Fitting a nanobody to a bacterial phosphotyrosine protein phosphatase I domain-containing protein

A surface that mixes methionines with glutamates and aspartates poses an awkward problem: a binder has to cover the greasy side chains without stripping water from the carboxylates and leaving them unpaired. Here that surface belongs to a bacterial phosphotyrosine protein phosphatase I domain-containing protein.

Target sequence: MMILFVCQSNVGRSQVAHGFFQSMSKHESMTAGTEVEQIMAEYPAPTRMVKDDPRHRNSIPYMKGQGIDISENLRDQLTQEMVVEVDRVIVMADRETWPDYLRSADNVTAWDMTDPVGRDAEFAGQIFDEIKSRVEKLVAEIG

Starting nanobody: DVQLQASGGGSVQAGGSLRLSCVASQNLPDFRIFGWYRQVPGSQRERVALIISERRFYAGSVEGRFTISRDNAKNSIYLQMNNLKPEDSAVYYCRARRKDAYWGQGTQVTVSS

A model of the two together, with the target as the first chain:
């Protein structure tokens, strides 16, 4: 199976979910964000790597503490082709940021995950811990 | 059933280039997702490049150095690998997917310093 994890900026929730999924499963995952192009236009960076986002978040140090390096993962804008071609899409982005092709797709599940942006490391870590728990259940479910 | 045959591996000095080829036994245009993966003994298989329809995606560790491409007329996908590093040494596998996924047999790439 191929699972697509989606958040807004593609630096936090989706990258954390992807990192855990890849460490726990023989299945594949990839990531995207609903607002990556908008964010990169507003906050330019030298590369699309997570580590080069000038608004850099708690996800890198959290995942490093889990033995997982996401720092050189790329930020990718969500596209219709991604949604159509993967088996399941798991969305953690605010509903108002969803493009029409995501709203109308039949392979989409939403995980109601609070956006950790602007929160301290302890609060962000709680969100990431919940994502870890949901990924564990997902891996057990799909085998 | 589709068979994929990967080739083009070999030994090269750091800074060198290699081009991997993967030939499908049938109708490559029926597939929408193509990829190259690599594996070092004792590690999980790592995705290095994907094509989804017309869009290309890369692992950050190979961005700007590797280029994935396809030639539907030849039922082939390619990986052009430039500025190779010792860390790129691995067995490389091609993959094609529509409903089911199909894997090529591996081709060894060895980069010496």
């Amino acid at each position: 199976m191929m699972i697509l994890f989606v958040c807004q900026s593609n630096v936090g929730r989706s990258q954390v979910a992807h990192g855990f999924f890849q460490s726990m499963s023989k299945h594949e995952s990839m990531t995207a964000g609903t607002e990556v192009e908008q964010i990169m236009a507003e906050y330019p960076a030298p590369t699309r790597m997570v580590k080069d986002d000038p608004r850099h978040r708690n996800s890198i140090p959290y995942m490093k503490g889990q033995g997982i390096d996401i720092s050189e993962n790329l930020r990718d804008q969500l596209t219709q082709e991604m949604v159509v071609e993967v088996d399941r899409v798991i969305v953690m982005a605010d509903r108002e940021t969803w493009p029409d092709y995501l709203r109308s797709a039949d392979n989409v599940t939403a995980w109601d995950m609070t956006d950790p942006v602007g929160r301290d490391a302890e609060f962000a870590g709680q969100i990431f811990d919940e994502i870890k728990s949901r990924v564990e259940k997902l891996v057990a479910e799909i085998g | 059933d589709v068979q994929l045959q990967a080739s083009g591996g070999g030994s090269v000095q750091a800074g060198g280039s290699l081009r991997l080829s993967c030939v499908a036994s049938q109708n490559l245009p029926d597939f929408r997702i193509f990829g190259w993966y690599r594996q070092v003994p004792g590690s999980q298989r790592e995705r290095v490049a994907l094509i989804i329809s017309e869009r290309r995606f890369y692992a950050g560790s190979v961005e700007g150095r590797f280029t994935i491409s396809r030639d539907n007329a030849k039922n082939s996908i390619y990986l052009q690998m430039n500025n190779l590093k010792p860390e790129d040494s691995a067995v490389y596998y091609c993959r094609a997917r529509r409903k089911d996924a199909y894997w090529g047999q591996g081709t060894q790439v060895t980069v010496s310093s």

All structures and binding effects here are inferred by computation, not measured. Numbering is sequential along each chain and follows no antibody scheme. Substitutions are always in the binder, and "the parent" is the best design so far.

1. Between the starting nanobody and the CDR2 variant with p.Arg55Thr, p.Arg56Ile and p.Phe57Met, the better predicted binder is the variant. The start cannot be placed reliably on the target. Now Thr55 hydrogen-bonds to target Thr79, Met57 rests on target Met30, Asp76 and Met82, and Ile56 has no lasting partner. Flexible methionine plausibly suits this patch, but no substitution can be credited alone. All three carry forward.

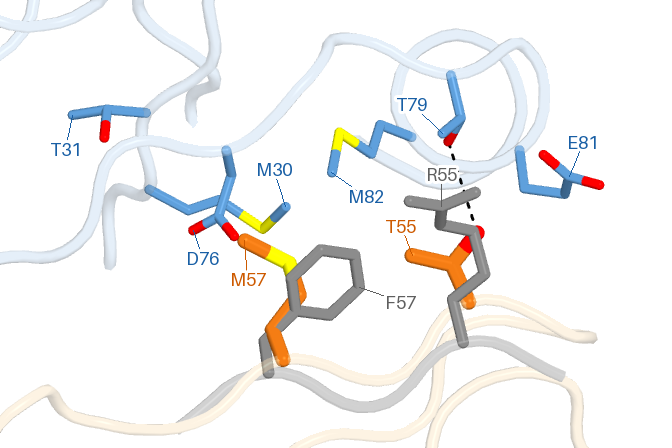
Substitutions p.Phe57Met and p.Arg55Thr near target Met30, Asp76, Thr79 and Met82, with old side chains gray, new ones orange and target residues blue. Here and below, any dashes link polar atoms that lie close in one sampled model; only those that persist from model to model count as bonds in the text.

2. Owing to p.Arg32Lys in CDR1 and p.Ser53Gly in CDR2, the modelled complex strengthens greatly. Lys32 still lies against target Glu85 but lacks arginine's salt bridge, and Gly53 only grazes target Glu81, where serine packed. These lighter contacts don't explain the gain. This design becomes the parent.

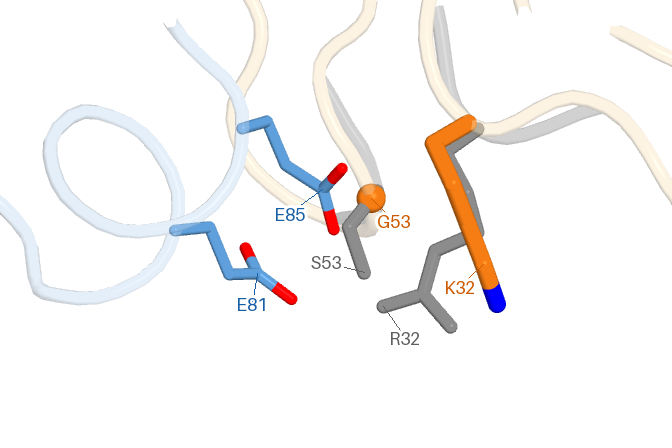
Substitutions p.Arg32Lys and p.Ser53Gly beside target Glu81 and Glu85.

3. The CDR1 substitution p.Ile33Leu strengthens predicted binding. Isoleucine touches target Met2 and Glu85; leucine keeps only Met2, which binder Arg97 now also reaches. Moving the side-chain branch outward may let both settle around that methionine. Leu33 is kept.

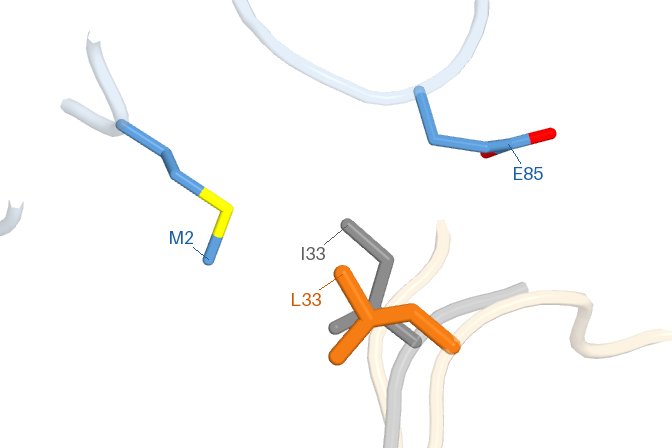
Substitution p.Ile33Leu with target Met2 and Glu85.

4. For the CDR2 variant p.Glu54Ile, predicted affinity falls far below the parent's. The backbone hydrogen bond between Glu54 and target Glu81 gives way to a glancing contact, and binder Arg97 leaves target Met2. A β-branched residue may distort the loop. Glu54 stays.

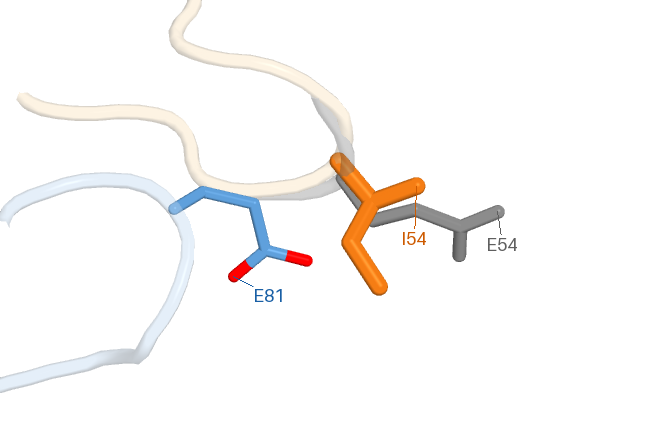
Substitution p.Glu54Ile next to target Glu81.

5. Of the parent and its CDR2 variant p.Ile52Lys, the parent is expected to bind far better. Ile52 nestles among target Met30, Glu81, Met82 and Glu85, whereas the variant has no dependable binding mode. Despite the nearby acids, burying a charge against methionines is probably too costly.

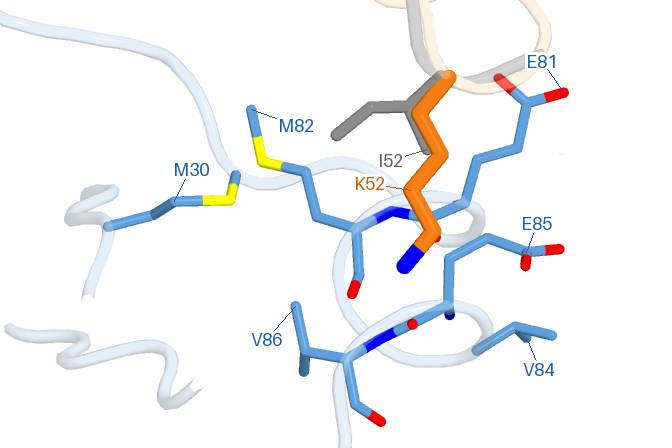
Substitution p.Ile52Lys overlaid on the parent's pose, among target Met30, Glu81, Met82 and Glu85.

6. With p.Tyr58Asn in CDR2, the computed complex strengthens. Both residues merely brush target Leu74, and binder Thr55 loses its hydrogen bond to target Thr79, so the contacts leave the improvement unexplained. This is the new parent.

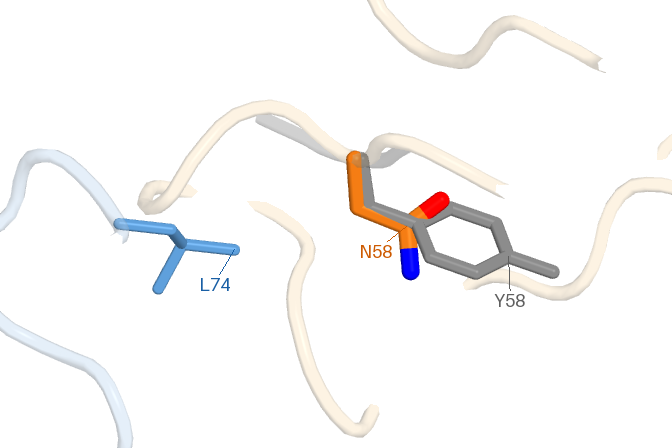
Substitution p.Tyr58Asn beside target Leu74.

7. Pairing p.Gly53Arg in CDR2 with p.Arg95Gly in CDR3 greatly weakens predicted binding. Arg53 lies along target Glu81 and Glu85 and forms a salt bridge with the latter, but Gly95 forfeits the bridge to target Glu28. Either substitution could be responsible, and neither is kept.

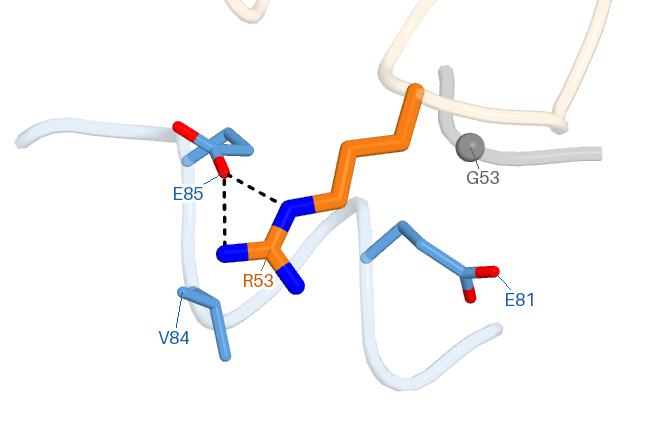
Substitution p.Gly53Arg with target Glu81, Val84 and Glu85.

8. For the variant with p.Ile52Leu and p.Gly53Asp, expected affinity drops steeply. No convincing complex emerges. Leucine may fit isoleucine's niche poorly, or aspartate may repel target Glu81, which glycine hardly meets. The parent stands.

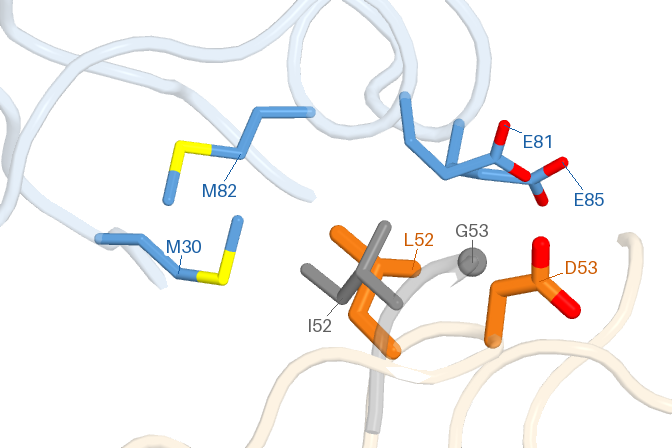
Substitutions p.Ile52Leu and p.Gly53Asp near target Met30, Glu81, Met82 and Glu85.

9. Comparing the parent with a variant carrying p.Ile52Lys, p.Thr55Gly and p.Asn58Trp, the prediction strongly favors the parent. The variant's placement is uncertain. Thr55 and Asn58 make only marginal contacts in the parent, while Lys52 is damaging alone in design 5 and could suffice here.

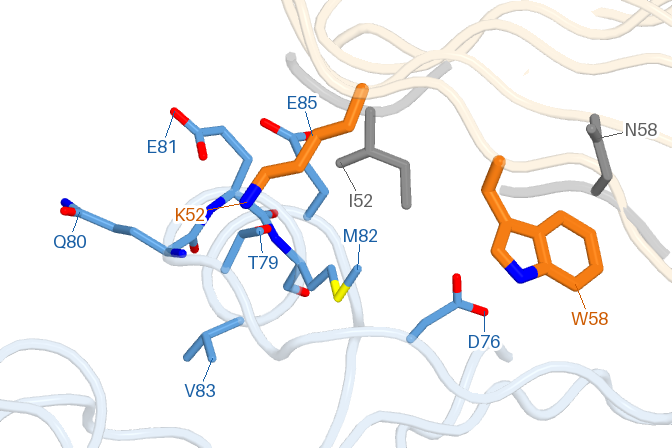
Substitutions p.Ile52Lys and p.Asn58Trp overlaid on the parent's pose, with target Asp76, Thr79, Glu81, Met82 and Glu85.

10. Owing to p.Leu50Pro in CDR2 and p.Arg97Lys in CDR3, the modelled complex weakens severely and loses its defined arrangement. In the parent, Leu50 skims target Met30, while Arg97 leans on target Met2, hydrogen-bonds to the Glu85 backbone and pairs with Asp87. Lysine may not span those partners, and proline may disturb the binder's strand. Both are dropped.

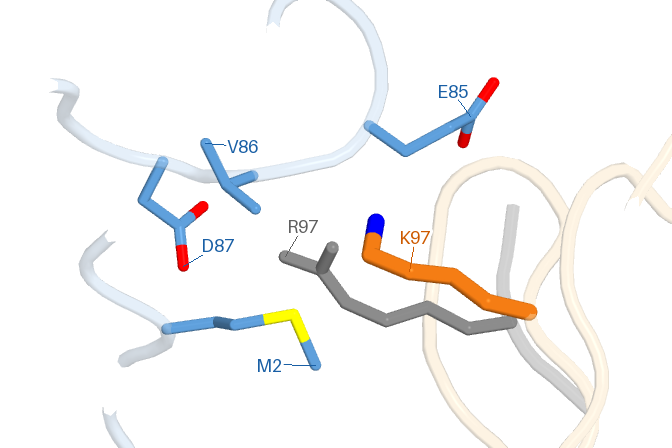
Substitution p.Arg97Lys overlaid on the parent's pose, near target Met2, Glu85 and Asp87.

11. The CDR3 substitution p.Arg97Tyr sharply weakens predicted binding. Tyrosine still covers target Met2 and gains a hydrogen bond to Glu28, but gives up the links to target Asp87 and the Glu85 backbone. Binder Leu33 also slips off Met2. A neutral ring seems a poor replacement for guanidinium here, and Arg97 stays.

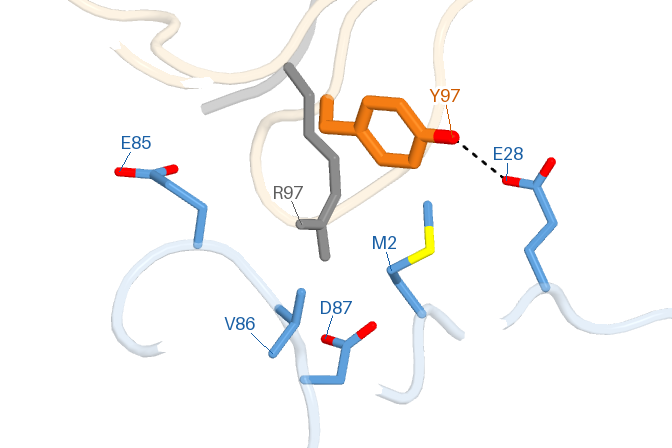
Substitution p.Arg97Tyr among target Met2, Glu28, Glu85 and Asp87.

12. For the p.Gly53Leu variant, computed affinity falls a long way. Glycine sits lightly by target Glu81; with leucine, the nanobody cannot be positioned with confidence. The loop may favor a tiny residue, or a backbone shape that glycine adopts easily. Gly53 is retained.

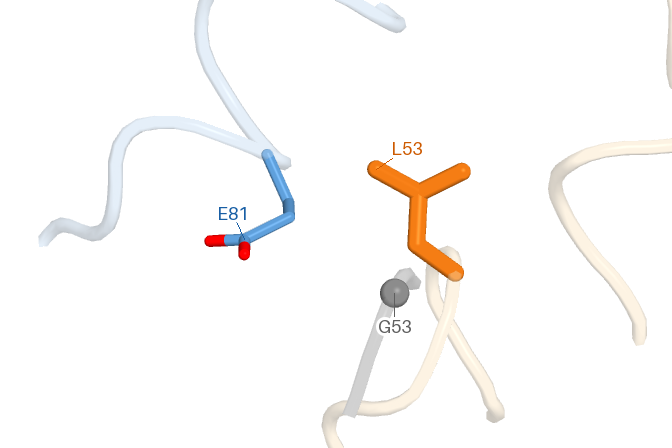
Substitution p.Gly53Leu beside target Glu81.

13. Of the parent and the p.Ile52Val variant, neither is clearly the better predicted binder. Valine holds target Glu81 and Met82 but releases Met30 and Glu85. Binder Leu33 and Thr55 close in on target Glu85 and Met82 respectively, perhaps compensating. The parent keeps Ile52.

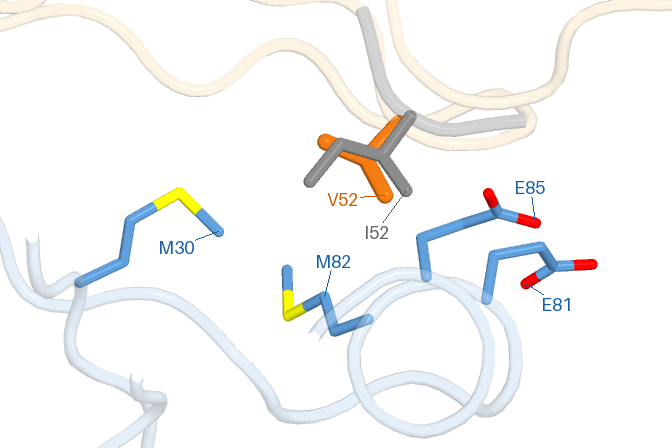
Substitution p.Ile52Val with target Met30, Glu81, Met82 and Glu85.

14. With p.Leu33Thr and p.Gly53Asp, the predicted complex becomes much weaker. Position 33 trades target Met2 for packing and a hydrogen bond with Glu85, which binder Lys32 no longer covers. Asp53 brings a negative charge close to target Glu81. Lost hydrophobic contact and repulsion may both contribute, and the parent is unchanged.

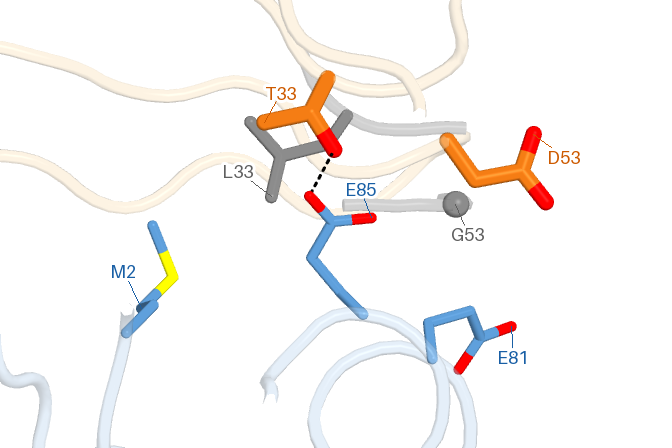
Substitutions p.Leu33Thr and p.Gly53Asp near target Met2, Glu81 and Glu85.

15. Combining p.Met57Tyr and p.Ala59Phe in CDR2 with p.Arg95Trp in CDR3 greatly weakens expected binding. Aromatic rings replace the methionine on target Met30, Asp76 and Met82, the alanine near target Leu74 and the arginine paired with target Glu28, and no reliable complex results. Crowding and lost charge are both plausible causes. None is carried forward.

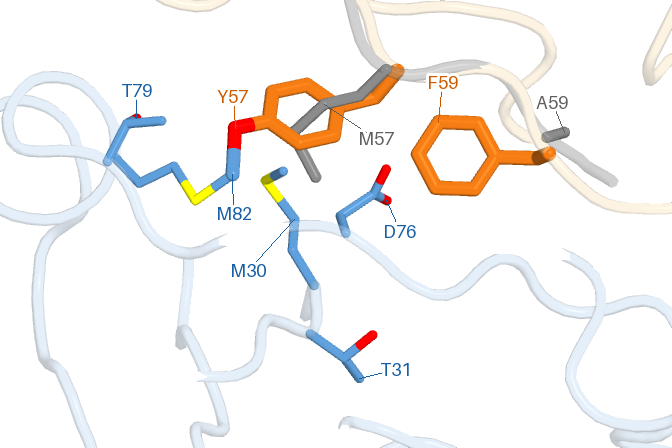
Substitutions p.Met57Tyr and p.Ala59Phe with target Met30, Asp76, Thr79 and Met82.

16. For the variant with p.Ile52Leu, p.Thr55Met and p.Arg95Phe, modelled affinity plunges. Met55 gains packing against target Glu81 and Met82, but Leu52 retains only target Glu85, Phe95 cannot replace the bridge to target Glu28, and binder Met57 leaves target Asp76. The added packing apparently cannot offset these losses, so the parent remains.

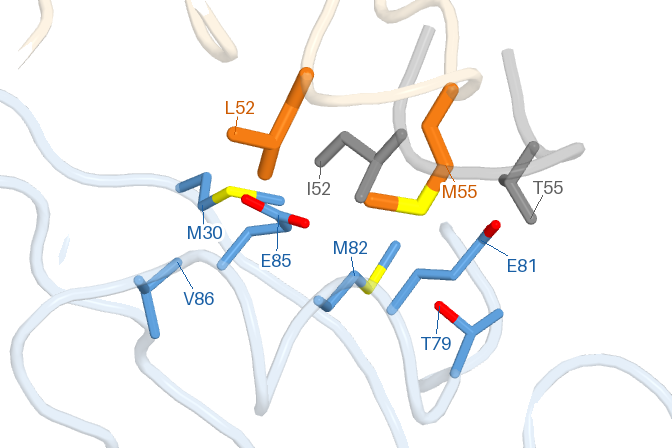
Substitutions p.Ile52Leu and p.Thr55Met near target Met30, Glu81, Met82 and Glu85.

17. Between the parent and the p.Leu33Pro variant, the better predicted binder by far is the parent. Proline loses target Met2 without finding another partner, and binder Ile52 parts from target Met82, suggesting that a constrained CDR1 backbone unsettles its neighbors.

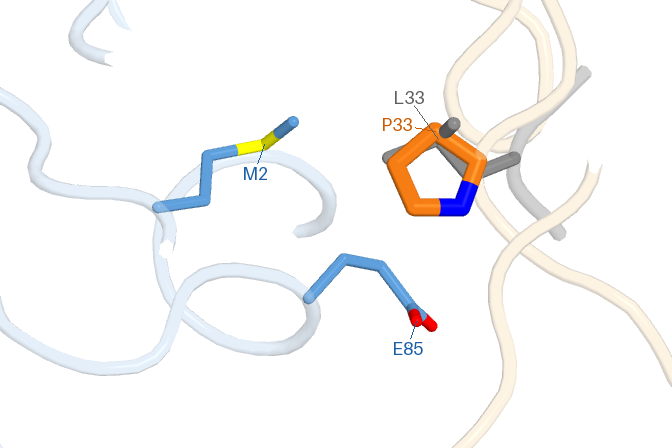
Substitution p.Leu33Pro beside target Met2 and Glu85.

18. Owing to p.Met57His in CDR2 and p.Arg98Tyr in CDR3, the computed complex weakens greatly. His57 keeps target Met30 and Met82 but not Asp76, and Tyr98 loses arginine's faint contact with target Glu85, although binder Leu50 now presses on target Met30. A more polar residue at 57 or less positive charge near the acids could explain it. Neither is kept.

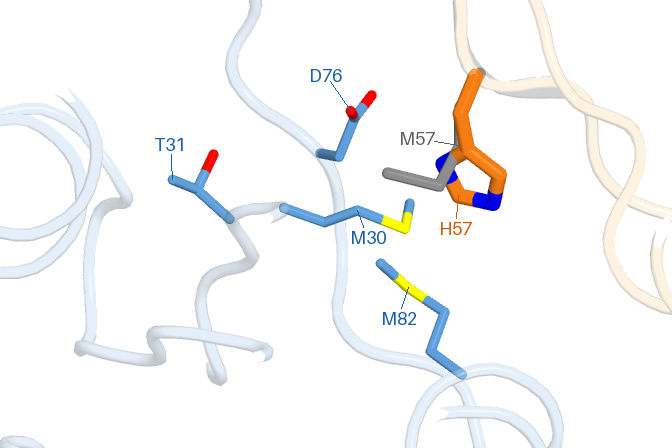
Substitution p.Met57His with target Met30, Thr31, Asp76 and Met82.

The best overall is design 6, predicted to bind far better than the start, with a confidently modelled interface. It carries p.Arg32Lys, p.Ile33Leu, p.Ser53Gly, p.Arg55Thr, p.Arg56Ile, p.Phe57Met and p.Tyr58Asn.

Final sequence: DVQLQASGGGSVQAGGSLRLSCVASQNLPDFKLFGWYRQVPGSQRERVALIIGETIMNAGSVEGRFTISRDNAKNSIYLQMNNLKPEDSAVYYCRARRKDAYWGQGTQVTVSS

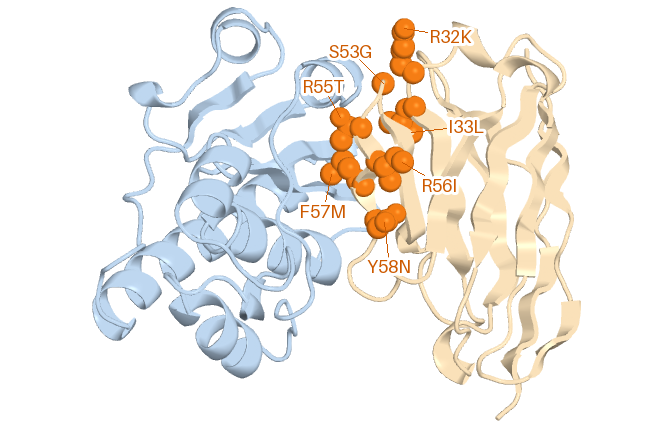
The whole final complex, with the target pale blue, the binder pale orange and side chains that differ from the start as orange spheres.

So what does this target want? The predictions favor nonaromatic hydrophobic side chains on its methionines: binder Ile52 (valine does about as well) and Met57 over the Met30 and Met82 patch, and Leu33 on Met2. Around these they favor basic residues facing the acids, with binder Arg97 at target Asp87, Lys32 against target Glu85 and Arg95 at target Glu28, though only Arg97 is tested alone. The binder's framework, never varied, adds Tyr37 and Arg47 at target Glu28 and Glu63 on target Leu74. In CDR2, the predictions also prefer Gly53, Glu54 and Asn58.

They argue against lysine at binder position 52, isoleucine at 54, proline at 33, bulky or acidic residues at 53, and giving up the arginines at 95 and 97. A new salt bridge or hydrogen bond elsewhere does not restore predicted binding in any design here that loses one of those arginines.